The target is SKP1-like protein 1A from Rosa.

Target sequence: MSIVFKLKSSDNETFEVEEAAALLSETIKSSSSTEITVPNVKAEILGKVVEWCNKHAESEGTKDQLIKEWDAEFVSVDQHVLFKLITAADYLQIKELVDQLTQRVGDMIKAKTFKTVEMTYPMFNVEREVQEELKSLGF

Starting nanobody, numbered sequentially along the chain: EVQLVESGGGLVQPGGSLRLSCVGSGRTISDYNVGWYRQAPGQEPEFLARIFPGGFTFYADSVKGRFTISRDLAKSTVYLQMDYLKPEDTAVYYCNAFSTELDDDAWGQGTQVTVSS

Predicted structure:
Amino acid sequence: MSIVFKLKSSDNETFEVEEAAALLSETIKSSSSTEITVPNVKAEILGKVVEWCNKHAESEGTKDQLIKEWDAEFVSVDQHVLFKLITAADYLQIKELVDQLTQRVGDMIKAKTFKTVEMTYPMFNVEREVQEELKSLGF
Amino acid sequence: EVQLVESGGGLVQPGGSLRLSCVGSGRTISDYNVGWYRQAPGQEPEFLARIFPGGFTFYADSVKGRFTISRDLAKSTVYLQMDYLKPEDTAVYYCNAFSTELDDDAWGQGTQVTVSS
């Protein structure tokens, strides 16, 4: 008989997680409760973290190449989803997951695929265009 | 929604230090991801650092070791401590707050930092 943990999202969805996967979280490991509420994390994101934990619990001692390919697909999400995942992984203190997510952010920055402000803050776009026009005029 | 105001910019000599502040109002910043960005004339905006609701910090490689992000939740303020400043750090610095709950973000209007001898 295995211990089952209940993780509750900030929008009150509950995820049942087997002990091996749950104990990948240092926060759960240090808890005196089998029911943990994860603040600031909605169900979609908590579900992704649980999926990562399940995958990594089942793959202990298995082929490293397959897990690496799975992890690469897991982090292939947009940057706001990455920020939400980092929020969850940090609360749960899942260091390996935090490291993977922040590596992905760093890779996006290097590849210049990290969307900064151009999509959500038009002031940056206008200022850049004005500066380039001034530069072309010799200012 | 949250409203952000940056301050602490100014003129500093190379090798000097500044601390920028990003003050949030309207809502507490405790549940927000808060990040710092900068834009120099004629350049694309550059990500610098971000602090997450649980206190985790992440830095761009270009500023790691010189810049430190921190916060004072009682004051609803996030700081960017900038040390060993170089002329290439000259830019307008902006803070951004992203709420995972509200799925929205806010930007400040920026503060100018000029590093010049």

All structures and outcomes here are computed rather than measured, with each effect judged by comparing predicted interfaces.

## Trial 1

Four binder residues change: asparagine 33 to isoleucine, phenylalanine 52 to methionine, phenylalanine 98 to tyrosine and threonine 100 to glutamate. Asn33 hydrogen-bonds to target Thr87, and Phe52 lies against target Phe83 and Ile86. Phe98 touches target His80, Phe83 and Lys84, while Thr100 meets Lys84 and bonds to the target backbone at Asn40.

Predicted binding is greatly reduced, and no reliable pose emerges. Disturbing so many contacts at once may be too much, but no single substitution can be blamed.

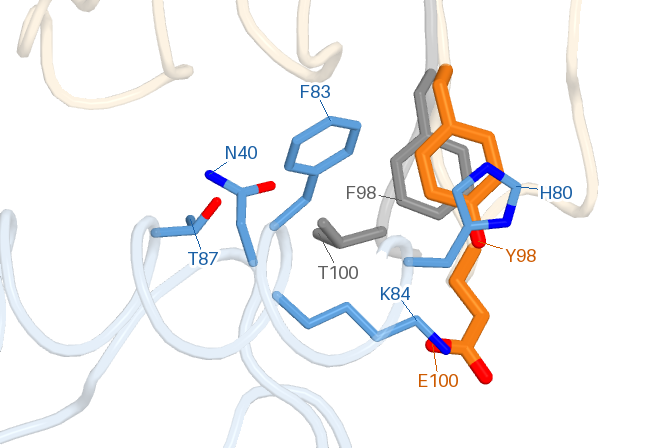
Phenylalanine 98 to tyrosine and threonine 100 to glutamate, overlaid on the earlier pose near target Asn40, Phe83 and Lys84, with old side chains gray, new ones orange and target residues blue. Throughout, dashed lines are the polar contacts of just the one model drawn; some don't hold up in repeat predictions, and the text doesn't count them.

## Trial 2

In the binder's CDR2 loop, the substitutions are glycine 54 to tyrosine and phenylalanine 56 to lysine. Gly54 grazes target Asp90, while Phe56 rests on target Ile86, Asp90, Val98 and Thr102.

The predicted effect is strongly negative. The binder's placement is uncertain, though a charged lysine plausibly suits this largely nonpolar patch poorly.

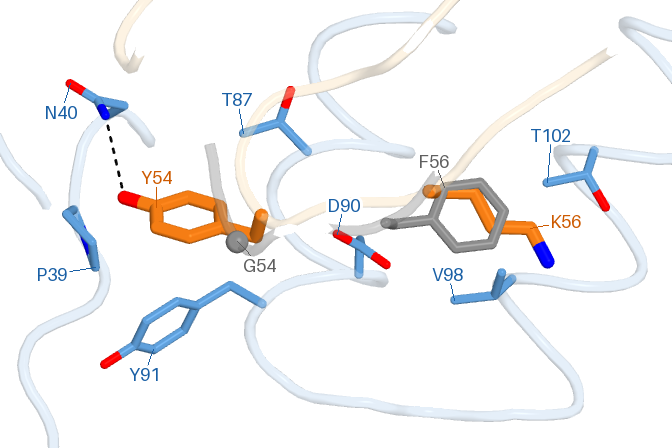
Glycine 54 to tyrosine and phenylalanine 56 to lysine, near target Asp90, Tyr91 and Val98.

## Trial 3

This trial changes binder arginine 50 to glutamine and phenylalanine 98 to tyrosine. Both original residues contact target Phe83, and Phe98 also reaches His80 and Lys84.

The pair is predicted to impair binding severely, leaving no dependable model of the complex. Glutamine may cover the target's ring less well than the longer arginine, but Tyr98, shared with trial 1, could equally be responsible.

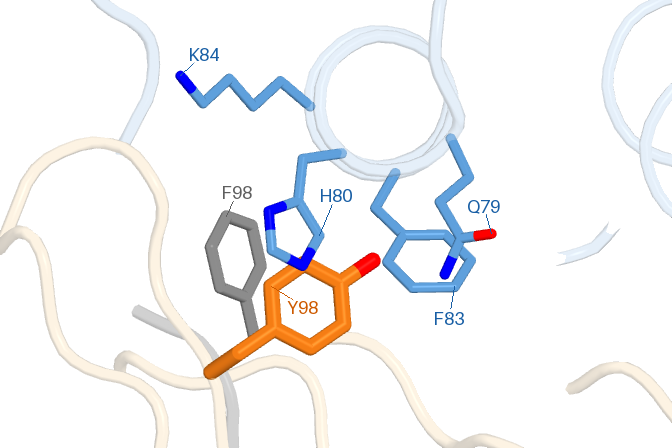
Phenylalanine 98 to tyrosine, overlaid on the earlier pose beside target His80, Phe83 and Lys84.

## Trial 4

The binder substitutions are phenylalanine 58 to isoleucine in CDR2 and phenylalanine 98 to glutamate in CDR3. Phe58 sits against target Thr102 and Val105, and Phe98 against target His80, Phe83 and Lys84.

Predicted binding is improved, and this becomes the best design so far. The pose shifts: Glu98 hydrogen-bonds to target His80, while Ile58 only brushes target Phe83, Thr102 and Val105. Binder Asn33 loses its bond to target Thr87, and binder Tyr37 leaves target Thr116. An acid may suit the neighborhood of a histidine and a lysine, although the two substitutions cannot be separated.

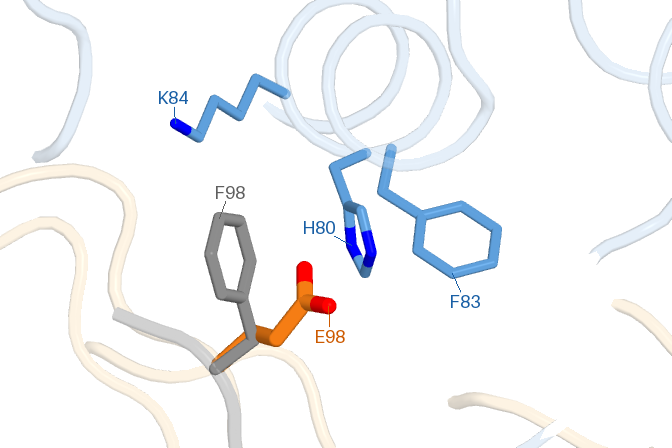
Phenylalanine 98 to glutamate, beside target His80, Phe83 and Lys84.

## Trial 5

Binder aspartate 31 changes to threonine in CDR1, and glutamate 101 to methionine in CDR3. Both old residues touch target Asn40, and Glu101 also hydrogen-bonds to its backbone and, through its own backbone, to target Lys42.

The predicted effect is positive, so both substitutions join the best design so far. Thr31 stays on Asn40, which binder Thr100 now also leans against. Met101 keeps the bond to Lys42 and lies across target Ser10, Asn40 and Lys42. A flexible, uncharged side chain may fit these loops better than an acid, especially with target Asp11 nearby.

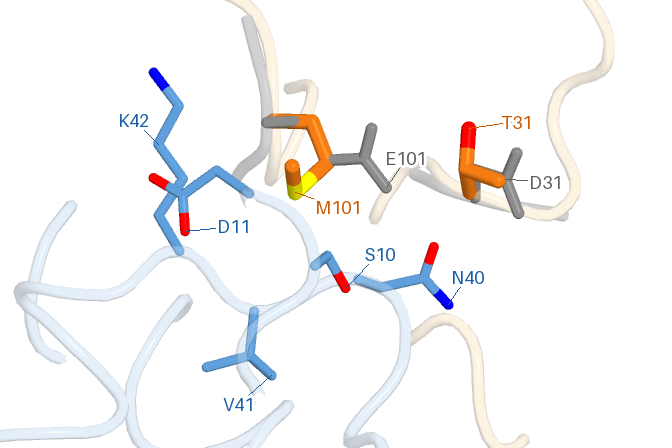
Glutamate 101 to methionine and aspartate 31 to threonine, near target Ser10, Asp11, Asn40 and Lys42.

## Trial 6

Here the binder takes threonine 31 to tyrosine, asparagine 33 to leucine, proline 53 to serine and isoleucine 58 to tyrosine. Thr31 contacts target Asn40, and Pro53 target Thr87. Asn33 and Ile58 skim target Phe83, with Ile58 also near Thr102 and Val105.

Predicted binding falls sharply, without a trustworthy pose. Added bulk or the loss of proline's rigidity could be the cause.

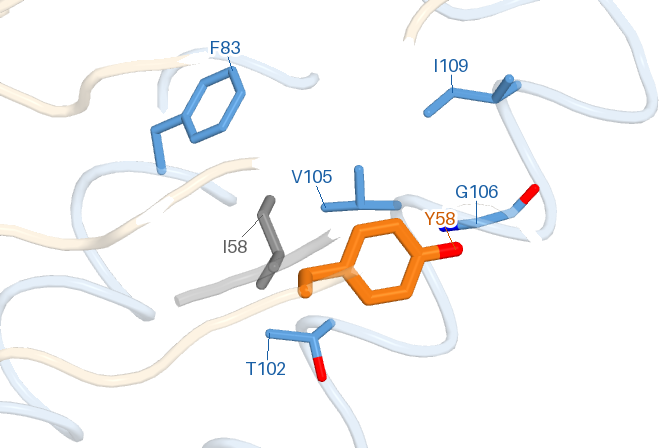
Isoleucine 58 to tyrosine, near target Phe83, Thr102 and Val105.

## Trial 7

The substitutions are binder phenylalanine 56 to leucine and serine 99 to aspartate. Phe56 covers target Ile86, Asp90 and Val98, while Ser99 lightly touches target Lys84.

Together they are predicted to impair binding. Leu56 keeps Asp90 and Val98 but no longer reaches Ile86, and Asp99 finds no lasting partner. The likely cost is lost nonpolar contact with nothing gained in return.

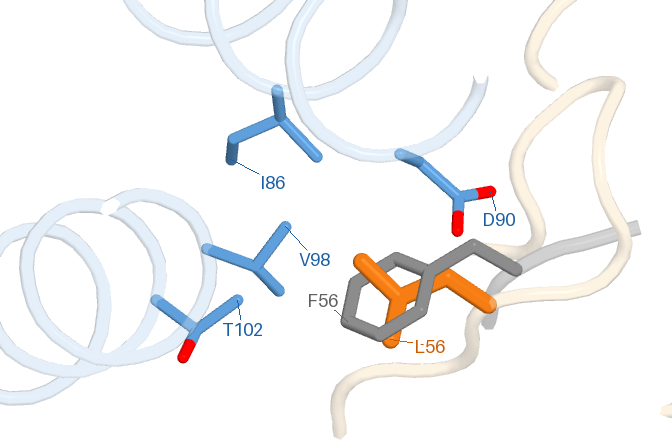
Phenylalanine 56 to leucine, near target Ile86, Asp90 and Val98.

## Trial 8

This trial pairs binder phenylalanine 52 to methionine with aspartate 105 to leucine. Phe52 rests on target Phe83 and Ile86, whereas Asp105 has no consistent contact.

The predicted effect is strongly negative. The binder adopts a different pose, with Met52 on target Ala111 and Lys112 and Leu105 still unengaged. This suggests that the ring at 52 helps locate the binder, though Leu105 could act indirectly.

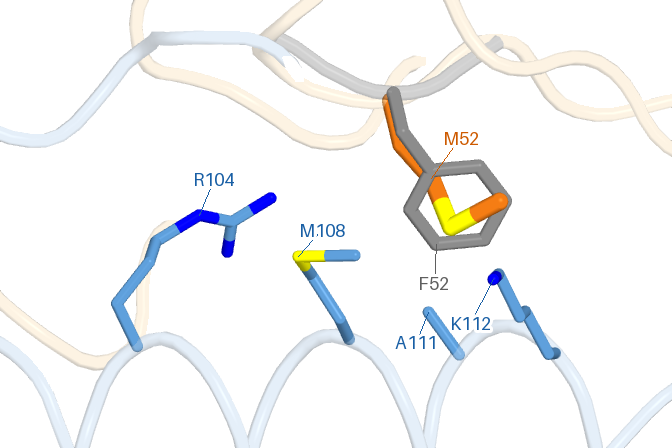
Phenylalanine 52 to methionine, with the earlier binder overlaid on the variant's pose near target Ala111 and Lys112.

## Trial 9

The binder changes are phenylalanine 52 to leucine, glycine 54 to proline, glutamate 98 to glycine and threonine 100 to isoleucine. On the target, Phe52 contacts Phe83 and Ile86, Gly54 grazes Asp90, and Glu98 bonds to His80. Thr100 touches target Thr87 and Asn40, bonding to the latter's backbone.

Predicted binding is much reduced, and the complex cannot be modelled with confidence. Removing a ring and hydrogen-bonding groups while altering loop flexibility leaves several possible explanations.

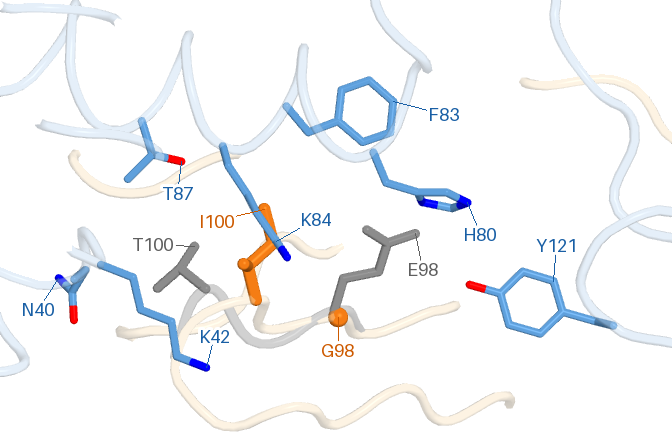
Threonine 100 to isoleucine and glutamate 98 to glycine, overlaid on the earlier pose near target Asn40, His80 and Thr87.

## Trial 10

Binder threonine 31 changes to serine, and proline 53 to arginine. Thr31 lies against target Asn40, and Pro53 against target Thr87.

These substitutions are predicted to impair binding greatly. No clear pose results, but the second is the more drastic change, replacing a compact, loop-shaping residue with a long, charged one.

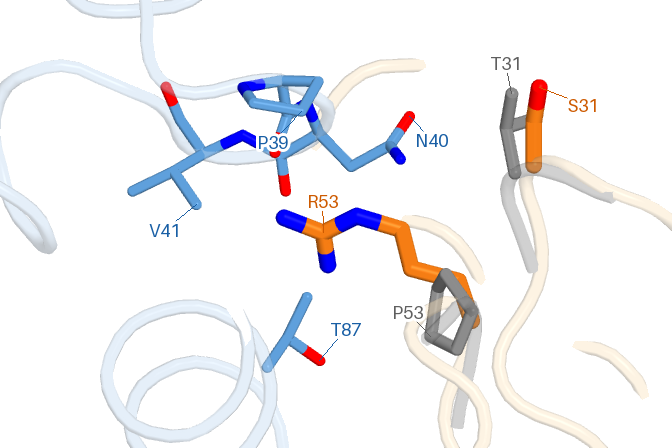
Proline 53 to arginine and threonine 31 to serine, overlaid on the earlier pose near target Asn40 and Thr87.

## Trial 11

The trial combines binder phenylalanine 52 to tyrosine with threonine 100 to isoleucine. Phe52 meets target Phe83 and Ile86, and Thr100 meets target Asn40 and Thr87, with a bond to the Asn40 backbone.

Again the predicted effect is strongly negative, and the pose is unresolved. Tyrosine may push a hydroxyl into a nonpolar contact, or isoleucine may bring bulk where threonine offered a hydrogen bond.

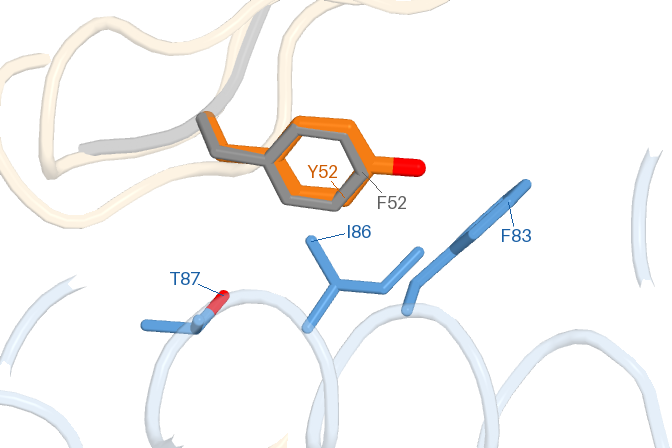
Phenylalanine 52 to tyrosine, overlaid on the earlier pose beside target Phe83, Ile86 and Thr87.

## Trial 12

The binder substitutions are phenylalanine 56 to proline and methionine 101 to glutamate. Phe56 contacts target Ile86, Asp90 and Val98, and Met101 spans target Ser10, Asn40 and Lys42.

Predicted binding drops steeply. Pro56 misses Ile86, and Glu101 retains Asn40 and the backbone bond to Lys42 but loses the wider packing. Binder Ile58 settles onto target Thr102, while binder Thr100 stops packing against Asn40. Reduced coverage at both sites probably contributes, in keeping with trials 5 and 7.

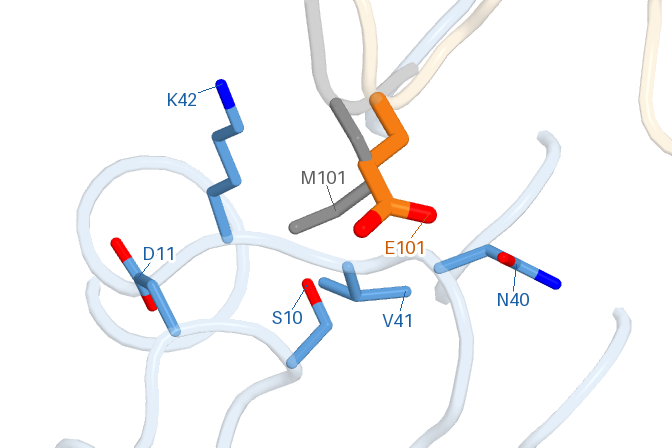
Methionine 101 to glutamate, near target Ser10, Asn40 and Lys42.

## Trial 13

This trial makes binder phenylalanine 56 to glycine, glutamate 98 to phenylalanine, methionine 101 to aspartate and aspartate 104 to glutamate. On the target, Phe56 covers Ile86, Asp90 and Val98, Glu98 bonds to His80, and Met101 lies over Ser10, Asn40 and Lys42. Asp104 has no stable partner.

The combination is predicted to impair binding badly. In a shifted pose, Gly56 bonds to target Asp90 through its backbone, Phe98 returns to target His80, Phe83 and Lys84, and Asp101 bonds to target Ser10. Glu104 stays free. The new contacts apparently fail to make up for the side chains removed.

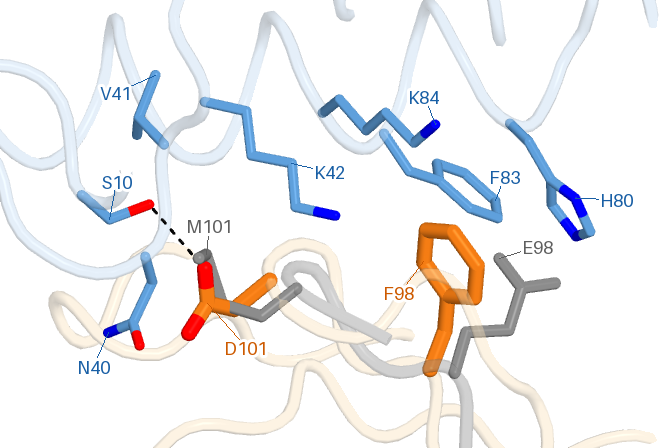
Methionine 101 to aspartate and glutamate 98 to phenylalanine, near target Ser10, Asn40, His80 and Lys84.

## Trial 14

The binder takes glycine 54 to arginine, phenylalanine 56 to leucine, serine 99 to aspartate and threonine 100 to glycine. Gly54 just reaches target Asp90, and Phe56 rests on target Ile86, Asp90 and Val98. Ser99 brushes target Lys84, while Thr100 touches target Thr87 and bonds to the Asn40 backbone.

Predicted binding is improved, and all four substitutions enter the best design so far. The pose shifts, and Arg54 forms a salt bridge with target Asp90, bonds to its backbone and lies against Tyr91. Leu56 keeps only Asp90. Asp99 bonds to target Asn40 and, through its backbone, to Lys84, while Gly100 makes only glancing contacts. Binder Thr31 gains a backbone bond to Asn40, and framework Asp61 a salt bridge with target Lys110.

Leu56 and Asp99 alone were unfavorable in trial 7, so the difference lies with Arg54, Gly100 or both. Arginine complements the target's acid, and glycine may let CDR3 settle differently.

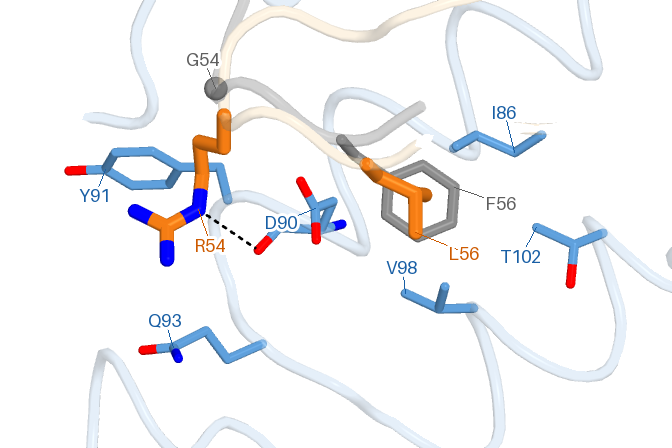
Phenylalanine 56 to leucine and glycine 54 to arginine, near target Ile86, Asp90 and Tyr91.

## Trial 15

The substitutions are binder asparagine 33 to arginine and isoleucine 58 to tryptophan. Asn33 skims target Phe83 and Thr87, and Ile58 sits on target Thr102 and Val105.

The predicted effect is strongly negative, with no credible pose. Both replacements are much larger and may crowd the target's helices.

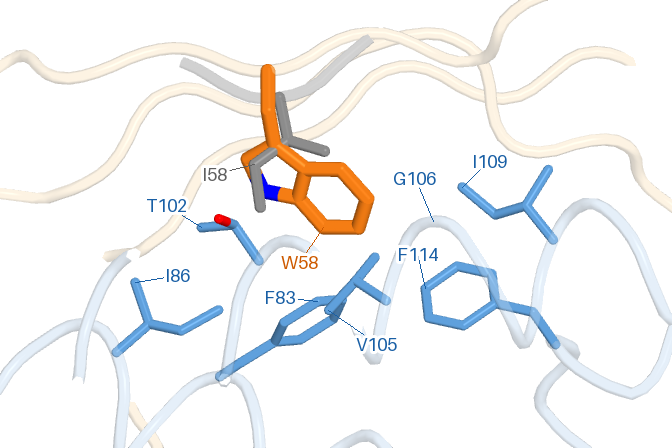
Isoleucine 58 to tryptophan, overlaid on the earlier pose near target Thr102, Val105 and Ile109.

## The resulting design

The overall best design comes from trial 14 and carries the substitutions of trials 4, 5 and 14. Its interface is modelled with confidence, and its predicted binding is greatly improved over the start.

Final sequence: EVQLVESGGGLVQPGGSLRLSCVGSGRTISTYNVGWYRQAPGQEPEFLARIFPRGLTIYADSVKGRFTISRDLAKSTVYLQMDYLKPEDTAVYYCNAEDGMLDDDAWGQGTQVTVSS

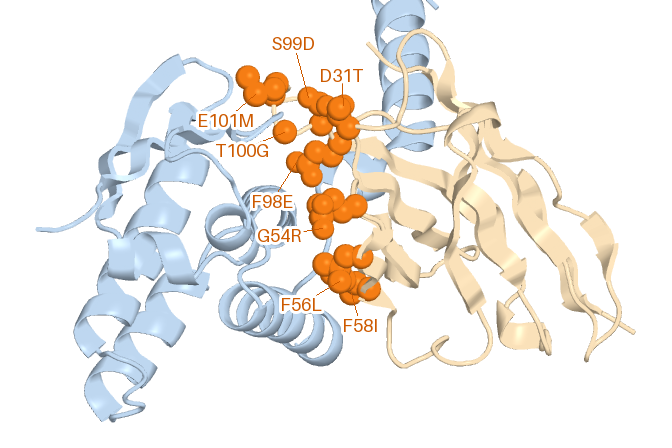
The final complex, with the target pale blue, the binder pale orange and side chains that differ from the start as orange spheres.

## What the predictions favor

The predictions favor a nonpolar center against the target's helices. Binder Phe52 and Arg50 cover target Phe83, with Phe52 also on Ile86. Binder Pro53 meets target Thr87, Ile58 meets Thr102 and Val105, and framework Phe47 meets Ile109 and Phe114.

Around this center, they favor complementary charges. In the final model, binder Arg54 pairs with target Asp90, Glu98 with Lys84, Asp103 with Lys42 and Asp61 with Lys110. Against the target's Asn40 loop, the preferred set is binder Thr31 and Asp99 for hydrogen bonds, a minimal Gly100 and a long, uncharged Met101.

The predictions argue against replacing binder Asn33, Arg50, Phe52 or Pro53, putting tyrosine at 98, putting tyrosine or tryptophan at 58, or restoring an acid at 101. Giving up Phe56 is favorable only in the variant with Arg54 and Gly100. Every trial combines substitutions, so these preferences are firmer for the combinations than for any single residue.